# Designing a nanobody against a Sulfurimonas nucleotidyltransferase domain

The target is a nucleotidyltransferase domain-containing protein from Sulfurimonas, possibly just one domain of it.

Target sequence: MAKIDKIKKIIHNINEIEFAYLFGSYAKNTQTDKSDIDIAVHVKEEYNNFDTKLKIHHKLEINLHKDIDLIILNNAKNFDLLEDIFNEGIILQDAKDDERILFELAKEHEIQDYKIFKRMLDVA

Starting nanobody, numbered sequentially along the chain: EVQLQASGGGLVQAGGSLRLSCAASGSFSRIQEWAWYRQSPGKERELVAKSSGDRGAYADSVKGRFTISNDAAKNTVDLQMNSLKPEDTAVYYCNAKVLNETPDRVTAYLVWGQGTQVTVSS

Computed backbone of the complex, before any changes:
Amino acid sequence: MAKIDKIKKIIHNINEIEFAYLFGSYAKNTQTDKSDIDIAVHVKEEYNNFDTKLKIHHKLEINLHKDIDLIILNNAKNFDLLEDIFNEGIILQDAKDDERILFELAKEHEIQDYKIFKRMLDVA
Amino acid sequence: EVQLQASGGGLVQAGGSLRLSCAASGSFSRIQEWAWYRQSPGKERELVAKSSGDRGAYADSVKGRFTISNDAAKNTVDLQMNSLKPEDTAVYYCNAKVLNETPDRVTAYLVWGQGTQVTVSS
Repeated sequence: MAKIDKIKKIIHNINEIEFAYLFGSYAKNTQTDKSDIDIAVHVKEEYNNFDTKLKIHHKLEINLHKDIDLIILNNAKNFDLLEDIFNEGIILQDAKDDERILFELAKEHEIQDYKIFKRMLDVA
Repeated sequence: EVQLQASGGGLVQAGGSLRLSCAASGSFSRIQEWAWYRQSPGKERELVAKSSGDRGAYADSVKGRFTISNDAAKNTVDLQMNSLKPEDTAVYYCNAKVLNETPDRVTAYLVWGQGTQVTVSS
């Protein structure tokens, strides 16, 4: 609880971030002392660039004193990872309006299409 | 641990209305968000509506006709379905993203309810 509250405060102070999730071992409570902290963020589109990713990554590492694995959700296409984030991720910050819930809805369609495609490739 | 109980399905004529309800019971800290899915014979399960806090999002096929709402005090989610069409015929499933909070940690996991049949006759 105290550690996740600290992460939430750091995320809240980064104006470029619309919404964010904690995922991976820290969200599943399977982390070790050597585990990276897995964080996924969706940024305002005008900040969807590499320099913003580096800035956010650096700010998280400095404040948390841990290795951070940062995912930018705006262009993410790893659907297995997205499904894990949506099902087991902990919301660190929600969007001001409906953007997060609409993002998840839209990605659910893409995940369903991906699963159908995978099944077609597995048919012998 | 957590069980979801869905109810309110049935047979209705086209143009009619139904209200589905889903209640969570068992041991958990809180429900982060709710969803309703449906599955028609021969089709993949599809997300119909999702609710988080006082917000809702809807699939295009039901927008304007269906309303999702939740009651955090009762740990329930409802789906009000108006202007029903034969193509809304499906088994409807609720699910919830459940949080377990201890002093040291928070975890999240997904729980599914059993389906409830909705049949819309022409």

Every structure and outcome here is computed rather than measured, with the effect of each mutation inferred from a prediction of the complex.

## CDR3 and CDR2

The first trial is D104->G in the nanobody's CDR3, where the aspartate has no consistent contact with the target. The modelled interface is essentially unchanged. The glycine just brushes the target's M1, and neighbouring R105 loses its hydrogen bond to the target's N29. Neither the aspartate nor that bond appears essential, and the starting design remains the running best.

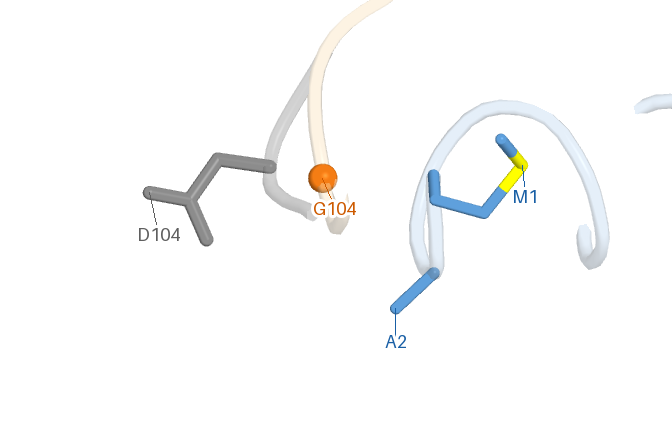
D104->G near the target's M1 and A2, with the old side chain in gray, the new one in orange and target residues in blue. These views use one predicted model apiece and draw its polar contacts as dashes; the text follows the consensus of the predictions, so the two can differ.

Next comes S52->L in CDR2. The serine hydrogen-bonds to R100, on a target helix. The modelled interface deteriorates sharply, and the mutation is dropped. Leucine rests against the target's D94, while the nanobody's L47 loses contact with the target's E108. A bulkier, greasy side chain probably fits poorly among these charged groups, and it cannot replace the serine's hydrogen bond.

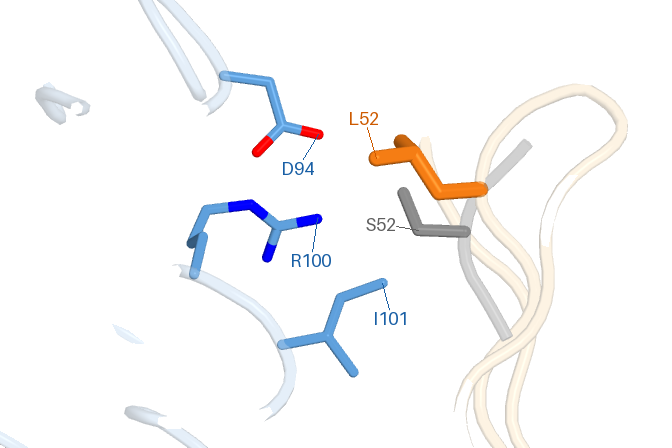
S52->L with the target's D94, R100 and I101.

Back in CDR3, E101->Y replaces a glutamate that has no regular partner on the target. The modelled interface deteriorates. Tyrosine finds no partner either, and although the nanobody's A108 gains a backbone hydrogen bond with the target's A27, the glutamate stays. The contacts do not explain this loss.

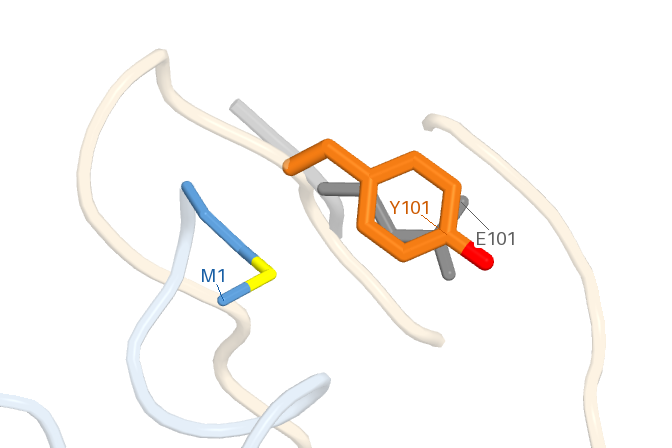
E101->Y with the target's M1.

G56->K + A57->N + V106->M changes both loops at once. In CDR2, G56 grazes the target's D98 and I101, and A57 sits against I101. In CDR3, V106 meets the target's I4 and I90. The modelled interface deteriorates so badly that the nanobody can no longer be placed reliably, and the set is discarded. Putting larger polar residues beside hydrophobic I101 is one plausible cause, but the three mutations cannot be separated.

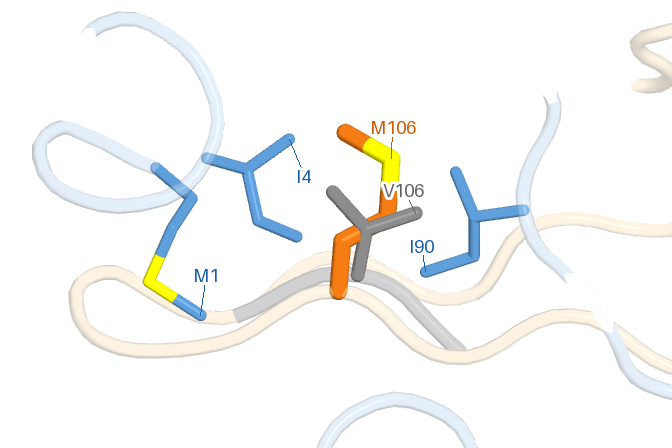
V106->M with the target's M1, I4 and I90.

S52->W returns to the serine that bonds to the target's R100. A steep deterioration of the modelled interface follows, so serine is retained. The prediction gives no trustworthy binding position for this variant. Together with the leucine result, this suggests that position 52 has little room for a large side chain.

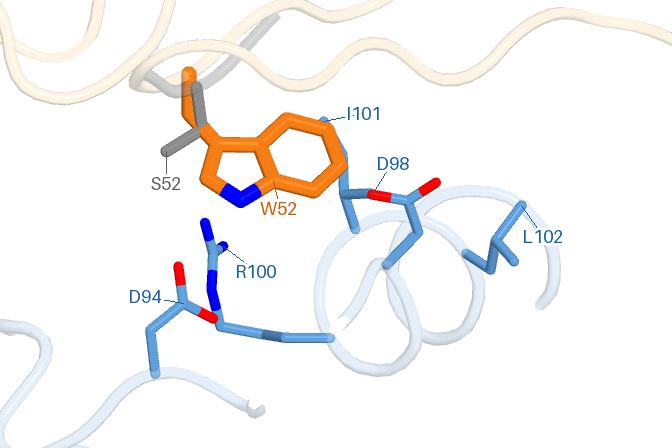
S52->W laid onto the earlier design's pose, with the target's D94, D98, R100, I101 and L102.

## CDR3 near the target's N87 and N29

Y109->F removes the hydroxyl from a CDR3 tyrosine that only skims the target's N87. The modelled interface holds level, and the running best is unchanged. Phenylalanine makes the same faint contact, so the hydroxyl seems to contribute little.

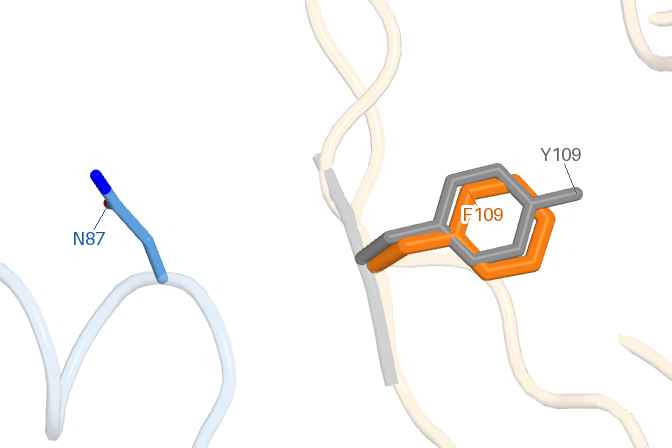
Y109->F beside the target's N87.

Y109->L takes away the aromatic ring as well, at the same glancing contact with N87. Again the modelled interface hardly moves, and tyrosine stays. Leucine has no lasting contact with the target, while the backbone bond between the nanobody's A108 and the target's A27 appears once more. Position 109 looks peripheral.

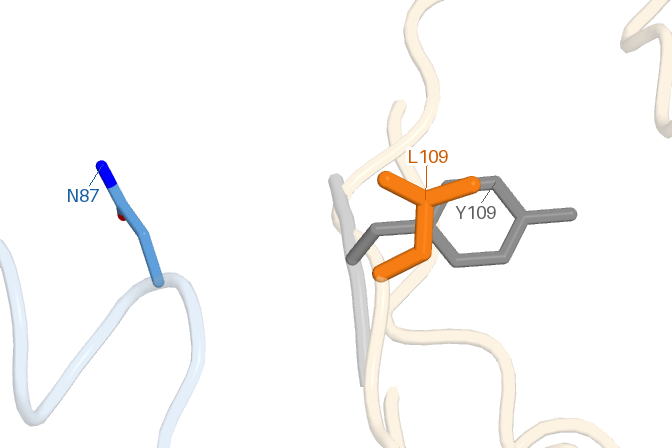
Y109->L beside the target's N87.

Two residues earlier, T107->Y replaces a threonine lying against the target's K28 and N29, where a helix gives way to a loop. The modelled interface improves, making this the new running best. Tyrosine keeps the same partners, and its ring plausibly offers more surface to the lysine's long hydrocarbon stem and the asparagine's flat amide. Elsewhere, the nanobody's Q32 gains hydrogen bonds to the target backbone at G89 and I91, and its K97 settles against the target's N87. The benefit may therefore include better seating of the whole binder.

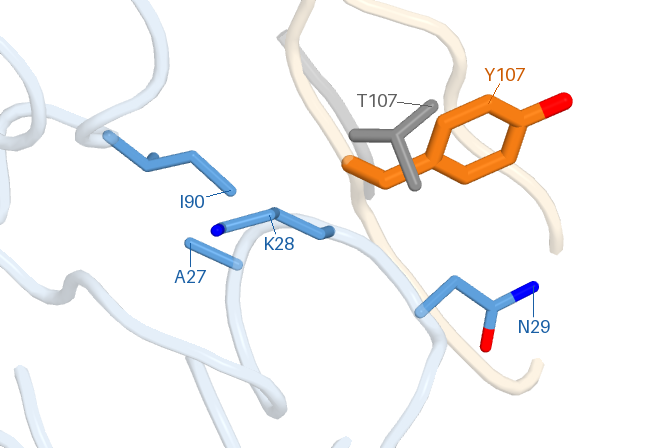
T107->Y with the target's A27, K28, N29 and I90.

## Around the target's R100 helix and acidic loop

With Y107 in place, G56->T adds a side chain to a CDR2 glycine that makes only slight contact with the target's I101. This improves the modelled interface, and T56 joins the running best. The threonine itself only grazes the target's D98 and I101, but its neighbours gain: R55 now leans on the target's D94, and A57 reaches the target's L102. Threonine is less flexible than glycine, so it may steady the loop in a useful shape.

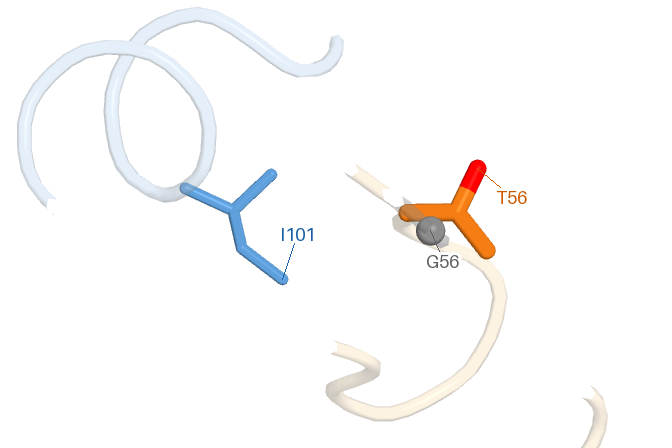
G56->T beside the target's I101.

K50->W + R55->Y + V106->Y introduces three aromatic residues. K50, in CDR2, lies along the target's I101, E104 and L105 and forms salt bridges with E104 and E108. R55 contacts the target's D94, D98 and I101, pairing with the charge of D94 and bonding to the backbone at A95 and D97. V106 touches the target's I4 and I90.

The modelled interface deteriorates drastically, leaving no dependable arrangement of the two proteins, and nothing is kept. Removing two positive charges from an acidic surface is a likely reason, although added bulk at any of the three sites could contribute.

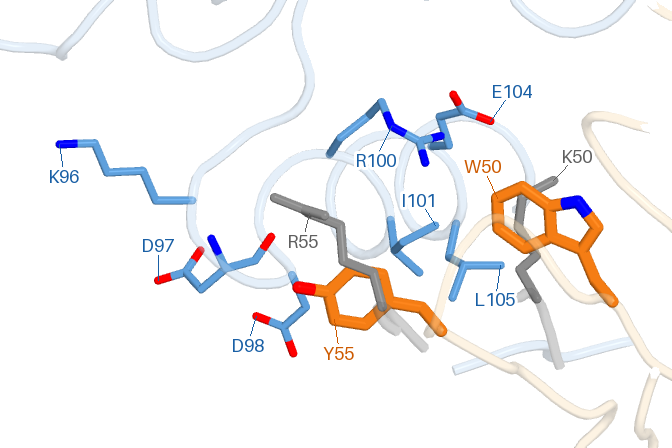
R55->Y and K50->W with the target's K96, D97, D98, R100, I101, E104 and L105.

The next trial is E33->R + L99->Q + L110->I. In CDR1, E33 forms a salt bridge with the target's R100 and touches I101, but also sits near the like-charged E104. In CDR3, L99 brushes the target's I90 and L110 rests on its N87. The modelled interface deteriorates, and the set is left behind.

R33 loses the glutamate's contacts and merely skims N87, while Q99 lies against I90 and I110 keeps N87. CDR2 loosens too, with K50, R55 and A57 each giving up some packing. Swapping attraction to R100 for repulsion could account for the result, but this trial does not isolate it.

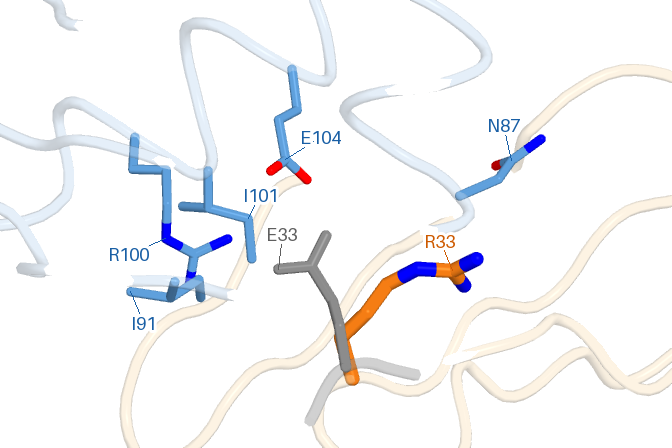
E33->R with the target's N87, I91, R100, I101 and E104.

## Across the three loops

N100->V alters a CDR3 asparagine that does not consistently reach the target. The modelled interface stays much as it was, and so does the running best. Valine makes no regular contact either, as expected for a position outside the binding surface.

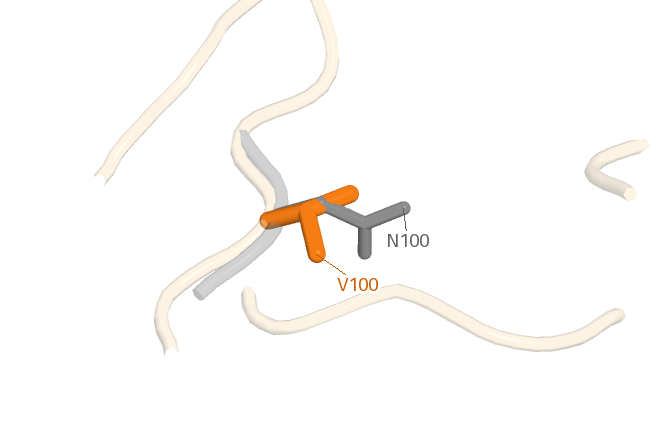
N100->V, with no target residue close enough to be drawn.

R55->L + K97->T + V106->W combines another change to the arginine at the target's D94 loop with two in CDR3. K97 hydrogen-bonds to the target backbone at F86 and G89 and touches N87, while V106 sits against I4 and I90. The result is a large deterioration of the modelled interface, and all three are rejected.

Tryptophan actually extends the contacts at 106, touching the target's K3, I4 and I90 and bonding to the backbone of Y26. However, L55 only rests against D94, T97 scarcely reaches G89, and other contacts shift across all three loops. Losing the polar bonds of two long, basic side chains may outweigh anything the tryptophan adds, though the tryptophan could itself be disruptive.

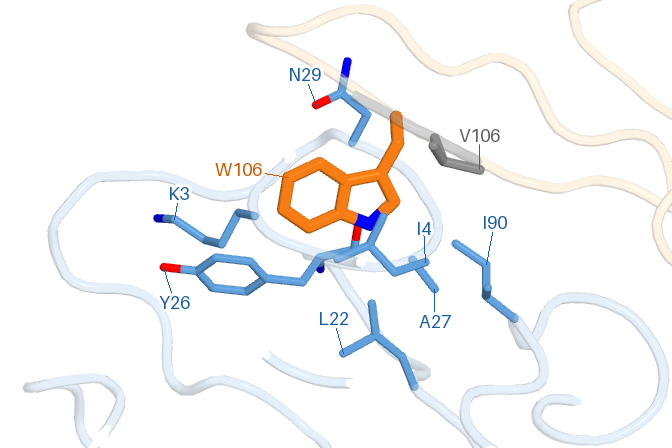
V106->W with target residues including K3, I4, Y26 and I90.

S52->E puts a negative charge on CDR2, where the serine in the running best now only lightly touches the target's R100 and I101. The modelled interface deteriorates heavily, so serine remains. Glutamate does form a salt bridge with R100, but it also comes close to the target's negative D94. The nanobody's R55 ends up near the like-charged R100, and K50, R55 and A57 all lose some packing. Leucine, tryptophan and glutamate differ chemically but are all larger than serine, which points to size as the shared problem.

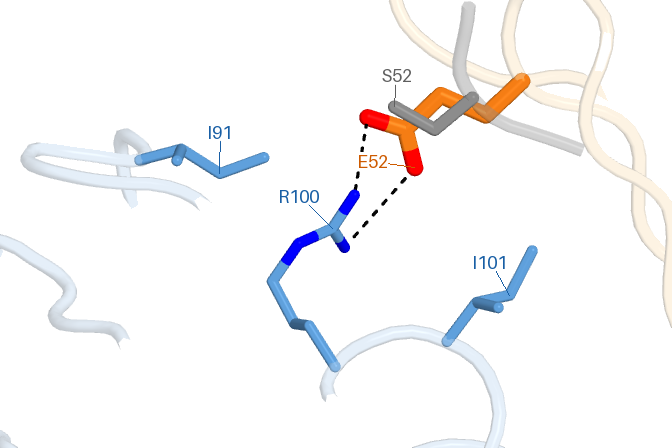
S52->E with the target's I91, R100 and I101.

## CDR1 and CDR2 facing the R100 helix

R30->E + E33->Q + T102->N makes two changes in CDR1 and one in CDR3. Neither R30 nor T102 has a stable target contact in the running best, while E33 pairs with the target's R100 and lies close to its E104. The modelled interface improves, and all three mutations enter the running best.

E30 and N102 stay out of contact, but Q33 hydrogen-bonds to both R100 and E104. A neutral amide can accept a bond from arginine and donate one to glutamate, avoiding the earlier repulsion. CDR3 also shifts: L99 gains contact with the target's I90, while K97, V106 and A108 lose some packing. Q33 offers the clearest explanation, but the gain belongs to the set as a whole.

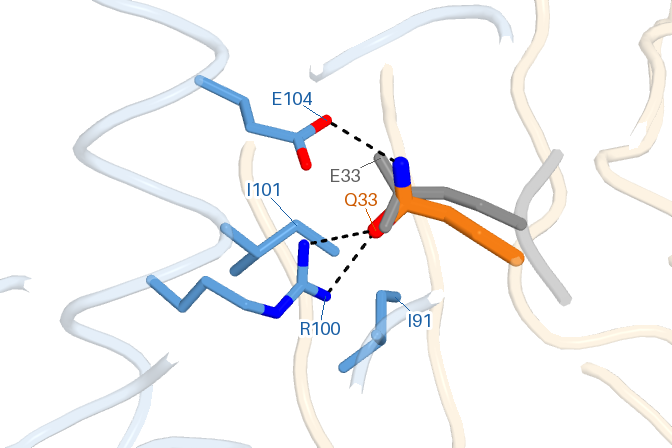
E33->Q with the target's I91, R100, I101 and E104.

Q33->A trims back the glutamine that links the target's R100 and E104. The modelled interface deteriorates, and glutamine is kept. Alanine has no sustained contact with the target. The nanobody's S52 regains its bond to R100, and R55 moves its salt bridge from the target's D94 to D98, but these adjustments apparently do not compensate. This single mutation supports a real role for the Q33 side chain in the model, without showing how much of the previous gain it supplied.

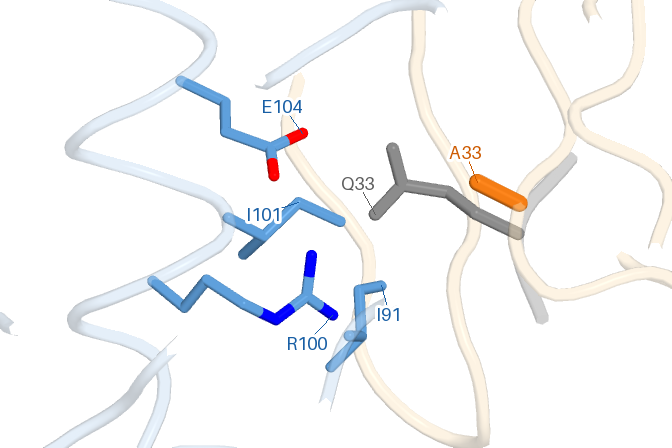
Q33->A with the target's I91, R100, I101 and E104.

S51->V changes a CDR2 serine at the very edge of the target's I101. There is no appreciable change in the modelled interface, and the running best stands. Valine makes the same marginal contact, so its extra hydrophobic surface seems to go unused.

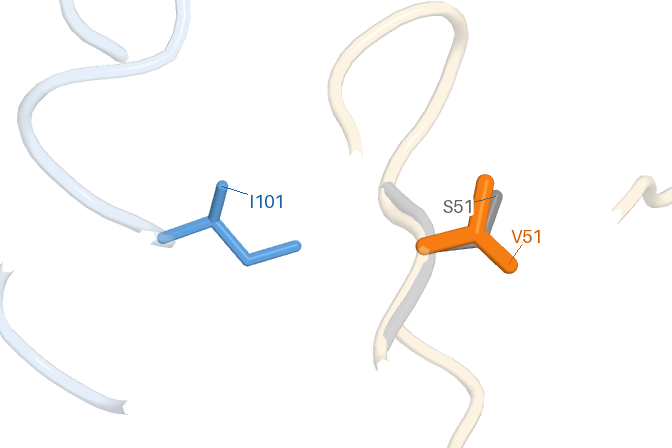
S51->V beside the target's I101.

## What this target wants from a binder

The best design overall carries R30->E + E33->Q + G56->T + T102->N + T107->Y. Its modelled interface is much improved over the start and is predicted with confidence.

Final sequence: EVQLQASGGGLVQAGGSLRLSCAASGSFSEIQQWAWYRQSPGKERELVAKSSGDRTAYADSVKGRFTISNDAAKNTVDLQMNSLKPEDTAVYYCNAKVLNENPDRVYAYLVWGQGTQVTVSS

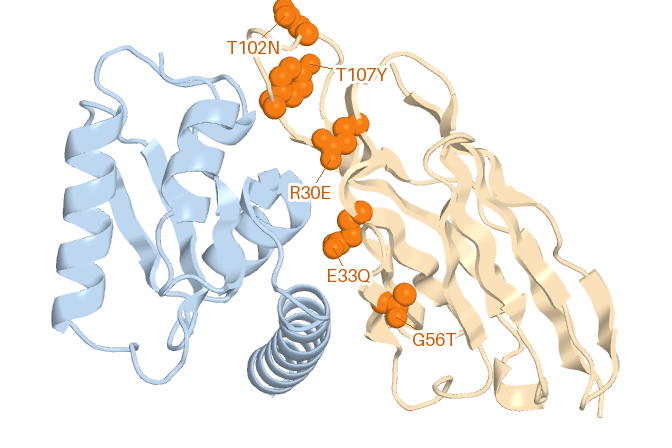
The final complex, with the target in pale blue, the nanobody in pale orange and the side chains that differ from the start as orange spheres.

Along the target's R100 helix, the predictions favor a binder that answers mixed charges precisely. Neutral Q33 bonds to both R100 and E104, positive K50 pairs with E104 and E108, and A57 lies against hydrophobic I101, L102 and L105. The framework helps, with Y37 bonding to the target's E108, L47 touching its L105 and E44 pairing with its R119.

At the target's acidic loop from D94 to D98, the models favor R55 for its salt bridge and backbone bonds, with threonine rather than glycine beside it at 56. Across the rest of the site, the binder's Q32 and K97 bond to exposed target backbone from F86 to I91, V106 covers I4, and aromatic Y107 lies over K28 and N29. The case for K50, R55, A57, K97 and V106 rests on their contacts and on combined mutations, so their individual importance is less certain.

The predictions argue against enlarging S52, cutting position 33 down to alanine or placing tyrosine at 101. More tentatively, they disfavor arginine at 33 and exchanging the basic residues at 50, 55 and 97 for uncharged ones. The substitutions tried at binder positions 51, 100, 104 and 109 make little predicted difference.